Mutating a minibinder against a LytTR family protein

The target is a LytTR family transcriptional regulator DNA-binding domain-containing protein from Paenibacillaceae.

Target sequence: MRLQILGLKVSGRTGDNSDFKWIDLDDVNYINLYRPSKSAEQIPVYHTSGGDFIPVLTLKDLSQALKPHGFIRMEKSTIVNRNRIKARKCSRTEIKIEFVDSCELSVSRRSRIK

Starting binder: QRRAERLLRRAERVARKAKRIYERYIKRGEEIDEEEIEELLKDLRKLQLGLLKFESSDEGAEEITEKIKEAISNGMKFIYLFIKILN

Here is the predicted structure of the unmutated complex.
Amino acid sequence: MRLQILGLKVSGRTGDNSDFKWIDLDDVNYINLYRPSKSAEQIPVYHTSGGDFIPVLTLKDLSQALKPHGFIRMEKSTIVNRNRIKARKCSRTEIKIEFVDSCELSVSRRSRIK
Amino acid sequence: QRRAERLLRRAERVARKAKRIYERYIKRGEEIDEEEIEELLKDLRKLQLGLLKFESSDEGAEEITEKIKEAISNGMKFIYLFIKILN
């Protein structure tokens, strides 16, 4: 399957087309918001098996467009790919998610995987 | 398919506009119109959403799909330095 989404490299940019990569949707573990510095606005980031990328699409658009493909929104600012979840552990305060590539994500107990 | 060709033509048109704006900045030192950049970003986002829907439903258009992806990437390359949230 060749469903892909466009991402911008977080580091190692050269200023040409190689800074952008079409990322296989199946390689994306989750998407969340990241604040680069205290005064900066939050930006979405794809967390993939091949590294972190900045999406061109907004978090709202991603939430809507990716829902048919197994992505679910957890917390206000996090989208998780259910197809890449290997394991999860619930505690009183958090849900810990392990992905198939051993990447881990913790989300607040107020959110649930649907 | 004609839908895929229309999407390609739109993507190439947007990419050419983005290129033109970038070249005016680099070659002539012209100030960037933030409203124009925001419009182009919106157009590129719509194109990417359209491509995702098209790929989900049409397995036979790989060559055109790759051309559309290239156009979207080129358009973004030309304007992303002017988009605060990407830098």
């Amino acid at each position: 399957m060749r469903l892909q989404i466009l991402g911008l490299k977080v580091s190692g940019r050269t200023g040409d087309n190689s800074d952008f990569k079409w990322i296989d949707l199946d390689d994306v573990n989750y998407i969340n918001l990241y604040r680069p510095s205290k005064s900066a606005e939050q930006i979405p980031v794809y967390h993939t098996s091949g590294g972190d990328f900045i999406p061109v699409l907004t978090l709202k658009d991603l939430s809507q467009a990716l829902k048919p493909h197994g992505f679910i929104r957890m917390e206000k600012s996090t989208i998780v790919n259910r197809n890449r979840i290997k394991a999860r552990k619930c505690s009183r305060t958090e849900i810990k998610i392990e992905f198939v590539d051993s990447c881990e994500l913790s989300v607040s107990r107020r959110s649930r995987i649907k | 398919q004609r839908r895929a060709e229309r999407l390609l033509r739109r993507a190439e048109r947007v990419a050419r506009k983005a290129k033109r704006i970038y070249e005016r900045y680099i070659k002539r030192g012209e100030e960037i119109d933030e409203e124009e950049i925001e419009e182009l970003l919106k157009d590129l986002r719509k194109l990417q959403l359209g491509l995702l829907k098209f790929e989900s439903s049409d397995e036979g258009a790989e060559e055109i799909t790759e051309k559309i992806k290239e156009a979207i990437s080129n358009g973004m390359k030309f304007i992303y330095l002017f988009i605060k949230i990407l830098n």

Every structure and binding outcome here is computed, with no experimental measurement behind it.

1. Are the binder mutations Gln48 to Asp, Lys69 to Gln, Asn74 to Ser and Leu86 to Lys bad news for binding? Prediction: yes, binding suffers greatly against the template, our best design so far. In that template, Gln48 on helix 2 hydrogen-bonds to the target's Leu6 backbone, and Lys69 on helix 3 to its Gln4; both rest against its Trp22. The variant has no reliable pose, perhaps partly because Asp puts a charge among hydrophobic groups.

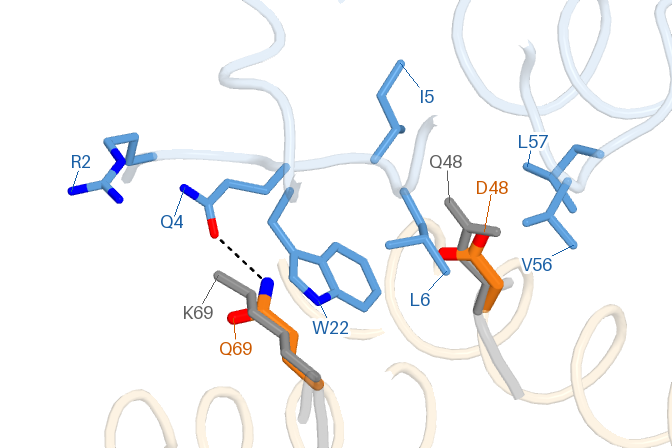
Gln48 to Asp and Lys69 to Gln near target Gln4, Leu6 and Trp22, with old side chains gray, new ones orange and target residues blue. Here and below, any dashes link polar atoms that lie close in one sampled model; the text goes by what most predictions agree on, which may be fewer bonds.

2. Do Glu55 to Gln, Lys77 to Arg and Phe78 to Tyr improve on the template? Prediction: no, binding declines sharply. Gln55 adds hydrogen bonds to the target's backbone at Arg2 and Gln4, Arg77 still meets its Asn17, and position 78 stays uninvolved. Binder Leu86 loses its backbone hydrogen bond to target Arg13, but the contacts hardly explain so large a fall.

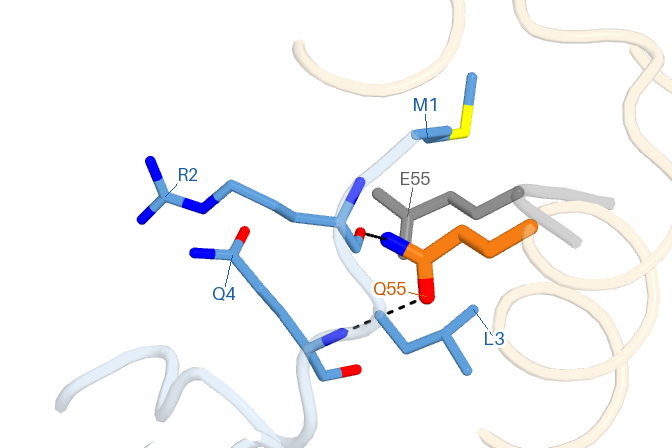
Glu55 to Gln beside target Met1, Arg2, Leu3 and Gln4.

3. How do Leu41 to Val, Ile72 to Val and Ile85 to Leu affect affinity? Prediction: it decreases steeply. Ile72 lies against the target's Trp22, while the other two only graze the target. Shortening Ile72 may loosen that fit, though the variant's placement is too uncertain to tell.

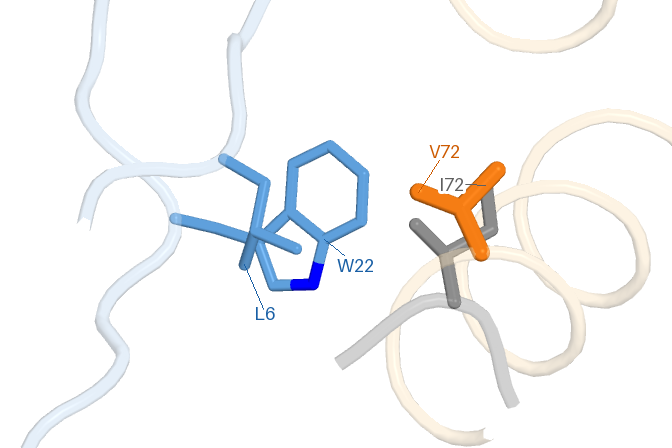
Ile72 to Val near target Leu6 and Trp22.

4. Do Gln48 to Tyr, Leu49 to Phe, Ser73 to Gly and Lys77 to His spell trouble? Prediction: yes, binding suffers badly, and no dependable complex emerges. Gln48 and Leu49 both touch the target's Leu57, where two rings may be too bulky; glycine may also weaken helix 3.

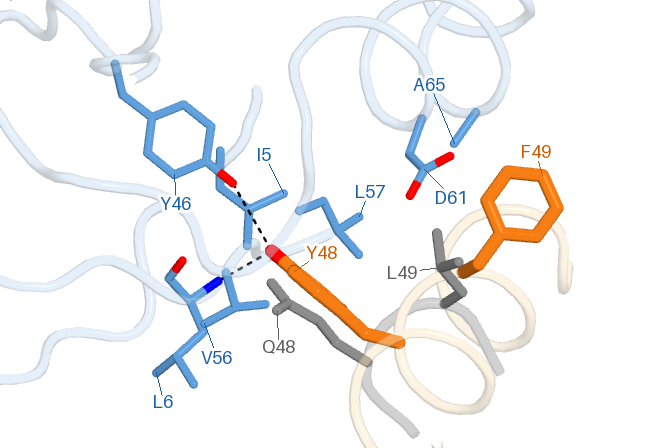
Gln48 to Tyr and Leu49 to Phe near target Leu6, Leu57 and Asp61.

5. Is binding better with Leu49 to Gln, Glu55 to Lys and Tyr80 to Phe? Prediction: no, it is far weaker, and the pose is unresolved. Tyr80 sits against the target's Leu8 and Phe20 and hydrogen-bonds to its Asp19. Phe lacks the hydroxyl for that bond, and Gln49 makes a hydrophobic contact polar.

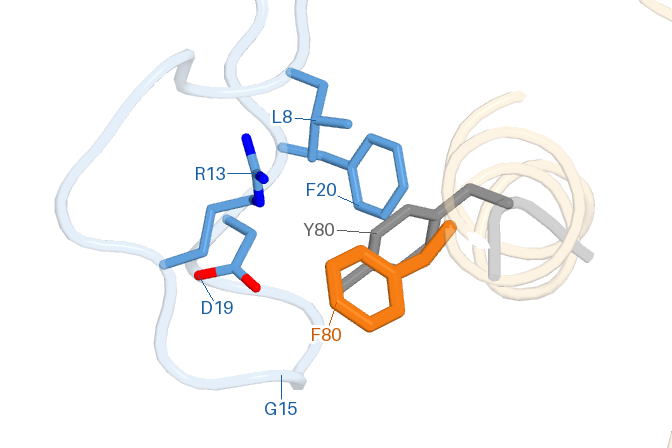
Tyr80 to Phe near target Leu8, Asp19 and Phe20.

6. What do Leu49 to Met, Lys69 to Arg and Ile72 to Tyr do to affinity? Prediction: it drops heavily. Lys69 and Ile72 share the target's Trp22, and enlarging both could crowd it, though no trustworthy pose confirms this.

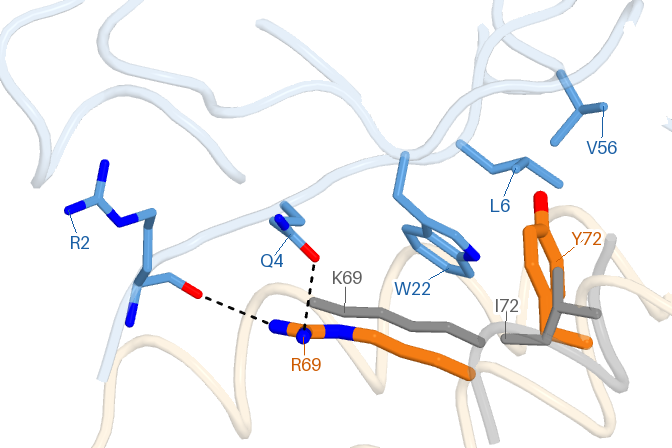
Lys69 to Arg and Ile72 to Tyr near target Gln4 and Trp22.

7. Are Leu41 to Pro, Leu49 to Tyr, Glu62 to Ile and Asn74 to His harmful? Prediction: yes, severely, and the binder finds no clear position. Only Leu49 has substantial contacts to lose, with the target's Leu57 and Asp61, but proline could also distort helix 2.

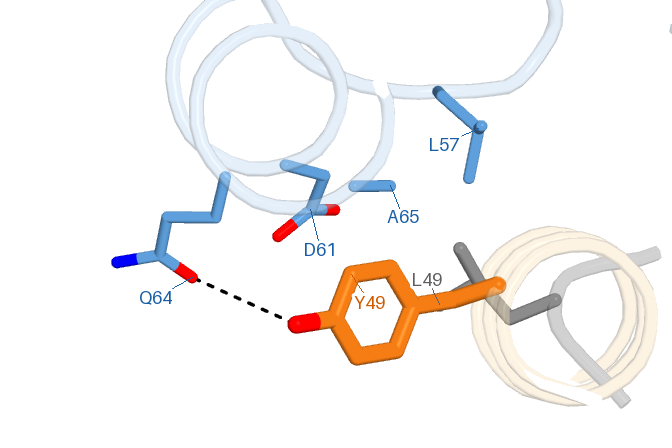
Leu49 to Tyr near target Leu57 and Asp61.

8. Does the variant with Gln48 to Leu, Glu55 to Ile and Tyr80 to Leu bind better? Prediction: no, much worse, with no convincing pose. These greasy side chains cannot reproduce the hydrogen bonds from Gln48 to the target's Leu6 or from Tyr80 to its Asp19, which may be the cost.

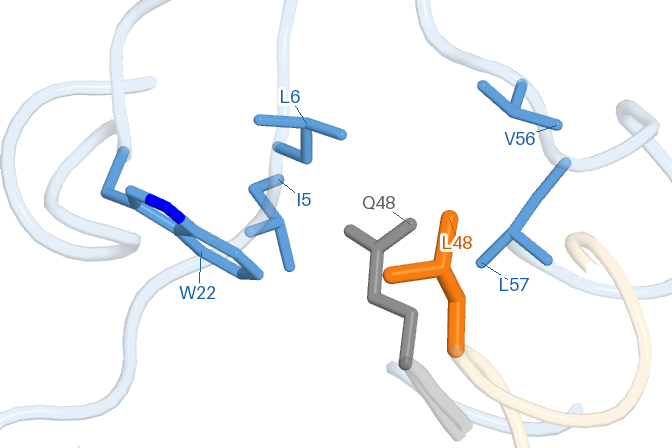
Gln48 to Leu near target Leu6, Trp22 and Leu57.

9. How does affinity respond to Leu49 to Ala, Ser56 to Ala, Ser73 to Thr and Asn74 to Thr? Prediction: it falls a long way, leaving the docking uncertain. The last three positions only brush the target, so trimming Leu49 away from target Leu57 is a plausible, unproven cause.

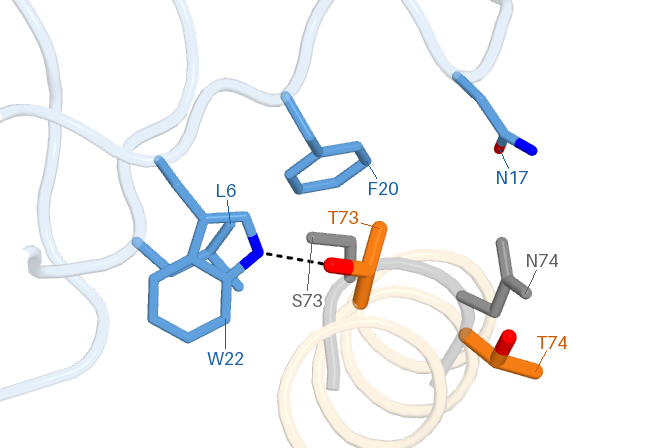
Ser73 to Thr and Asn74 to Thr near target Asn17, Phe20 and Trp22.

10. Are Arg45 to Pro, Gln48 to Tyr, Glu55 to Arg and Glu62 to Asp bad news? Prediction: yes, binding suffers heavily, with no settled pose. Arg45 hydrogen-bonds to the target's Val56 backbone and leans on its Leu57. Proline cannot donate that bond and may kink the helix, while the Gln48 amide goes too.

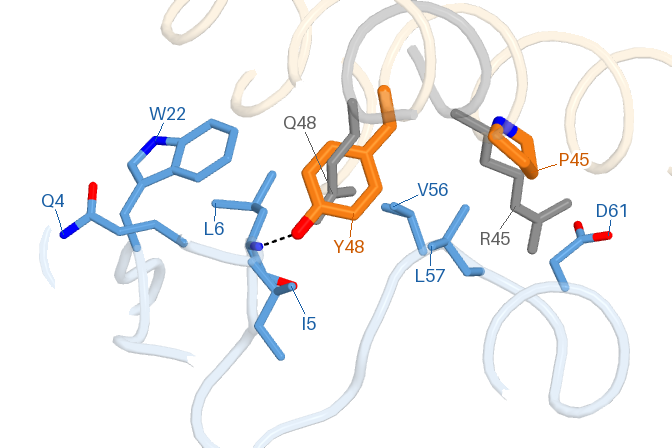
Gln48 to Tyr and Arg45 to Pro near target Leu6, Val56 and Leu57.

11. Do Leu49 to Trp, Glu55 to Ile, Asn74 to Asp and Leu86 to Gln improve binding? Prediction: no, it declines greatly, and the complex is poorly defined. Glu55 touches the target's Leu3, and Leu49 its Leu57. Trp may overfill the latter site, although replacements of every size have accompanied losses there.

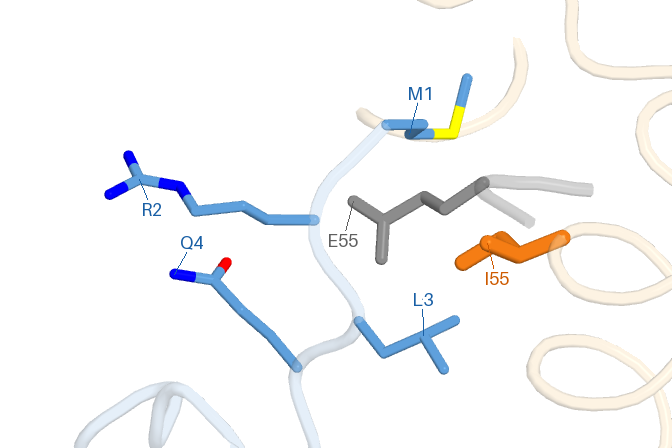
Glu55 to Ile beside target Met1, Arg2, Leu3 and Gln4.

12. What is the effect of Asn74 to Arg, Lys77 to Glu and Leu86 to Phe? Prediction: affinity increases, and this variant becomes the template. Phe86, in the binder's terminal loop, keeps the backbone bond to target Arg13 and adds contacts with the target's Leu8, Ile54 and Val56, a hydrophobic patch suited to a ring. Where Lys77 touched only target Asn17, Glu77 hydrogen-bonds to the backbone of Asn17, Asp19 and Phe20, despite Asp19's like charge. Arg74 makes no lasting contact. Either set of new contacts could explain the gain.

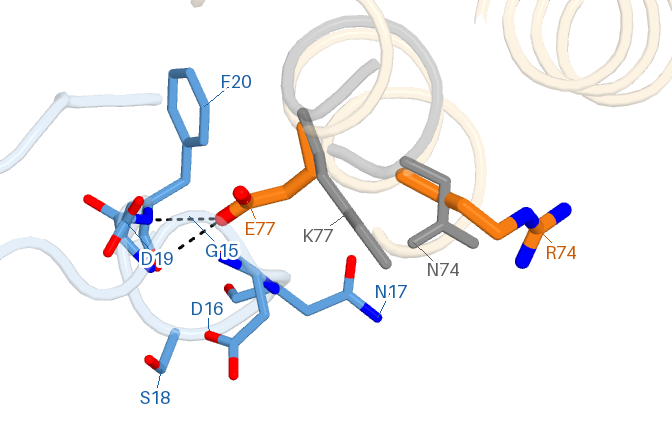
Lys77 to Glu and Asn74 to Arg near target Asn17, Asp19 and Phe20.

13. Do Glu55 to Gln, Thr65 to Leu and Glu77 to Arg hurt? Prediction: yes, binding suffers. Gln55 gains a bond to the target's Gln4 backbone and Leu65 reaches its Met1, but Arg77 trades three backbone partners for a bond to its Asn17. Around target Trp22, binder Gln48 loses contact and Lys69 a backbone bond, while Ser73 gains a bond. The losses may outweigh the gains.

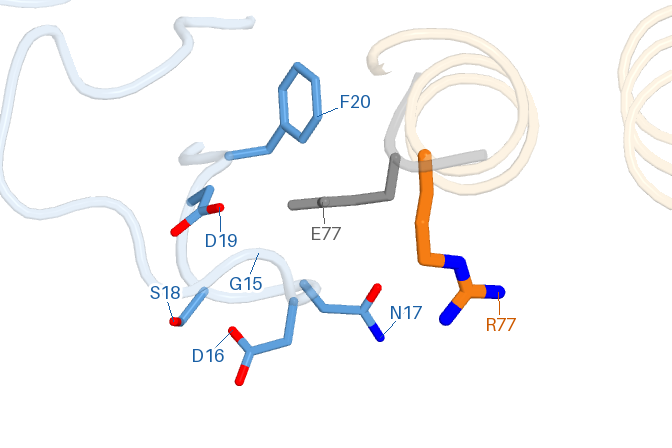
Glu77 to Arg near target Asp16, Asn17, Asp19 and Phe20.

14. Do Gln48 to Trp, Glu55 to Tyr and Lys69 to Ser beat the template? Prediction: no, binding is far poorer, and the pose is doubtful. Trp replaces the amide that bonds to target Leu6, and Ser is probably too short to bridge the target's Gln4 and Trp22 as Lys69 does.

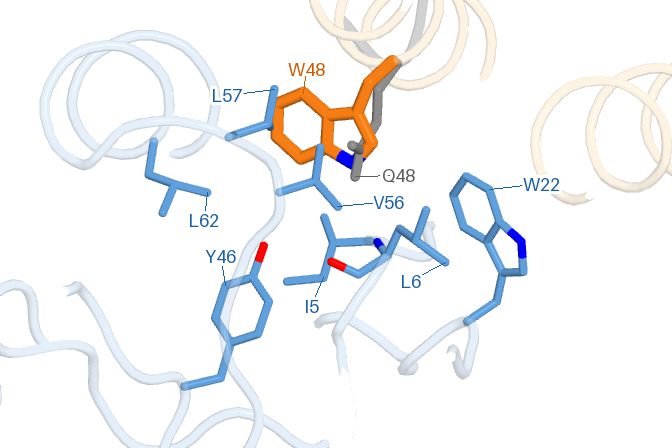
Gln48 to Trp, laid onto the template's pose, near target Leu6, Trp22 and Leu57.

15. Where do Leu41 to Met, Arg45 to Asn, Met76 to Asp and Ile85 to Val leave affinity? Prediction: much lower, with no credible docking. Met76 nestles against the target's Leu6, Phe20 and Val56, where burying a carboxylate should be costly. Asn45 also lacks arginine's reach.

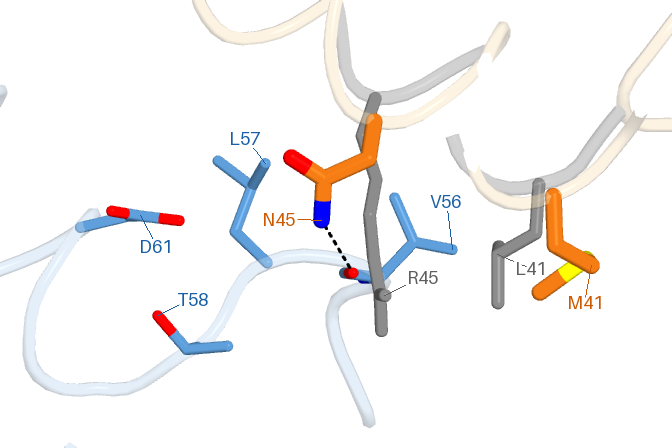
Arg45 to Asn and Leu41 to Met near target Val56, Leu57 and Asp61.

16. Are Glu55 to Gln, Lys69 to Gly, Glu77 to Tyr and Asn87 to Ser damaging? Prediction: yes, greatly, and the binder's position is unclear. Glycine removes the side chain that meets the target's Gln4 and Trp22, and Tyr is unlikely to reproduce Glu77's hydrogen bonds to the target's loop.

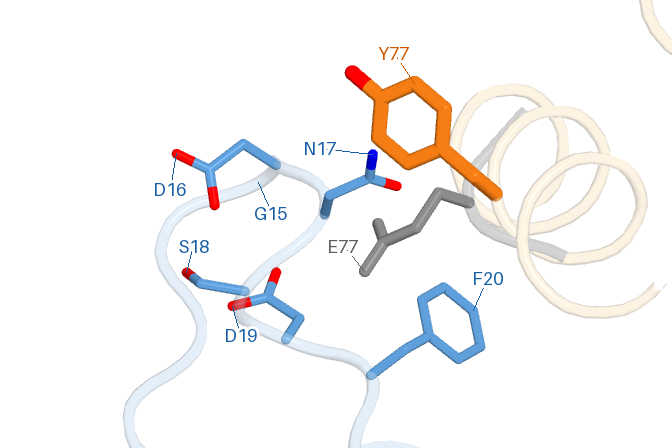
Glu77 to Tyr near target Asn17, Asp19 and Phe20.

17. Is binding improved by Glu55 to Gln, Ser73 to Thr, Glu77 to Arg and Leu81 to Asn? Prediction: yes, it improves, giving a new template. Gln55 bonds to the target's Gln4 backbone. Thr73 leaves target Leu6 to touch Asn17 and Phe20 and hydrogen-bond to Trp22. Arg77 bonds to the target's Gly15 backbone and removes the like-charge pairing with its Asp19; Asn81 stays off the interface. Variant 13 also has Gln55 and Arg77, so their value seems to depend on context. Thr73 may be the difference, but positions 65 and 81 differ too.

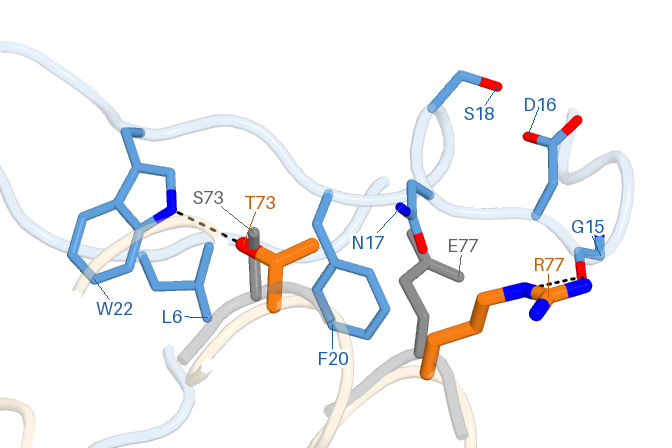
Glu77 to Arg and Ser73 to Thr near target Gly15, Asn17, Phe20 and Trp22.

18. How do Gln48 to Asn, Leu51 to Met, Met76 to Tyr and Arg77 to Lys change affinity? Prediction: it decreases. Met51 keeps target Trp22 and Tyr76 adds target Leu6, but the shorter Asn48 loses both, and Lys77 drops the bond to target Gly15. Binder Arg45 abandons the target's Val56 backbone for a salt bridge with its Asp61, apparently too little compensation.

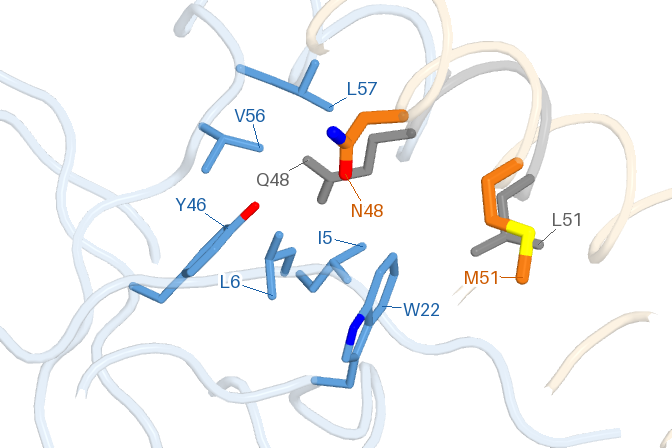
Gln48 to Asn and Leu51 to Met near target Leu6, Trp22 and Leu57.

19. Do Arg45 to Lys, Leu51 to Ile, Arg74 to Lys and Met76 to Ile improve binding? Prediction: no, it declines sharply. Lys45 still touches target Val56 but loses the hydrogen bond. Ile51 and binder Gln48 slip off target Trp22, and Ile76 swaps target Val56 for Leu6. Even conservative mutations seem able to unsettle this fit.

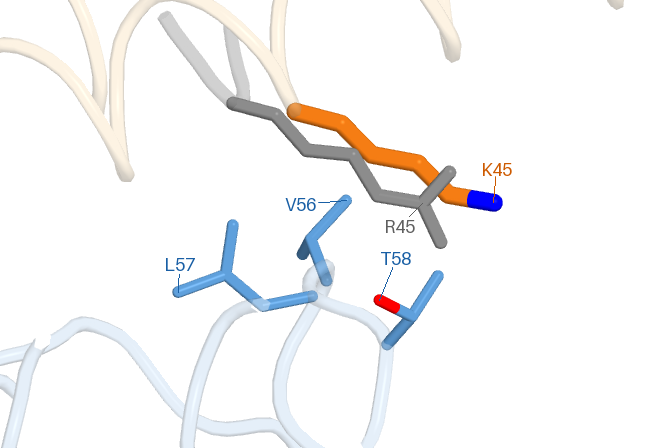
Arg45 to Lys near target Val56, Leu57 and Thr58.

Variant 17 is the best overall, with a confidently modelled interface and far better predicted binding than the start. It carries Gln55, Thr73, Arg74, Arg77, Asn81 and Phe86.

Final binder: QRRAERLLRRAERVARKAKRIYERYIKRGEEIDEEEIEELLKDLRKLQLGLLKFQSSDEGAEEITEKIKEAITRGMRFIYNFIKIFN

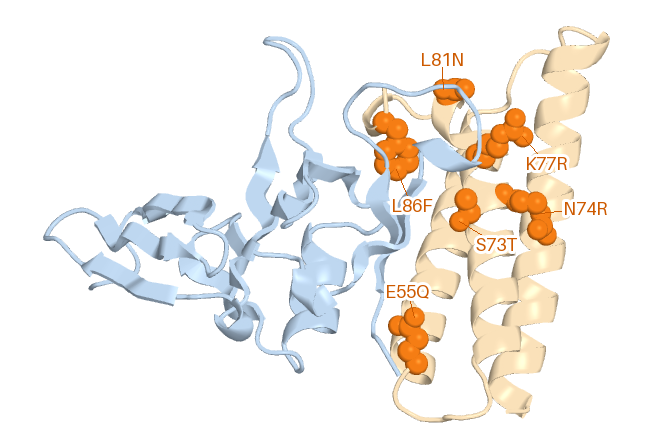
The final complex, with the target pale blue, the binder pale orange and side chains that differ from the start as orange spheres.

What does this target want? Mutations always come in groups, so each preference is an inference. The predictions favor keeping binder Arg45 and Gln48, long polar side chains that bond to the target's backbone at Val56 and Leu6. They favor surrounding target Trp22 with hydrophobic Leu51 and Ile72, long Lys69 and hydrogen-bonding Thr73. Binder Leu49 covers target Leu57, and Met76 covers its Phe20 and Val56. Binder Tyr80 and Phe86 supply rings around target Leu8, with Tyr80 also bonding to its Asp19. At the edges, binder positions 55 and 77 suit polar side chains that reach the target's backbone.

The predictions argue against proline in helix 2, acidic residues at binder positions 48 and 76, resizing the side chains at 45, 48, 49, 69 and 72, and trading hydrogen bonds for hydrophobic bulk.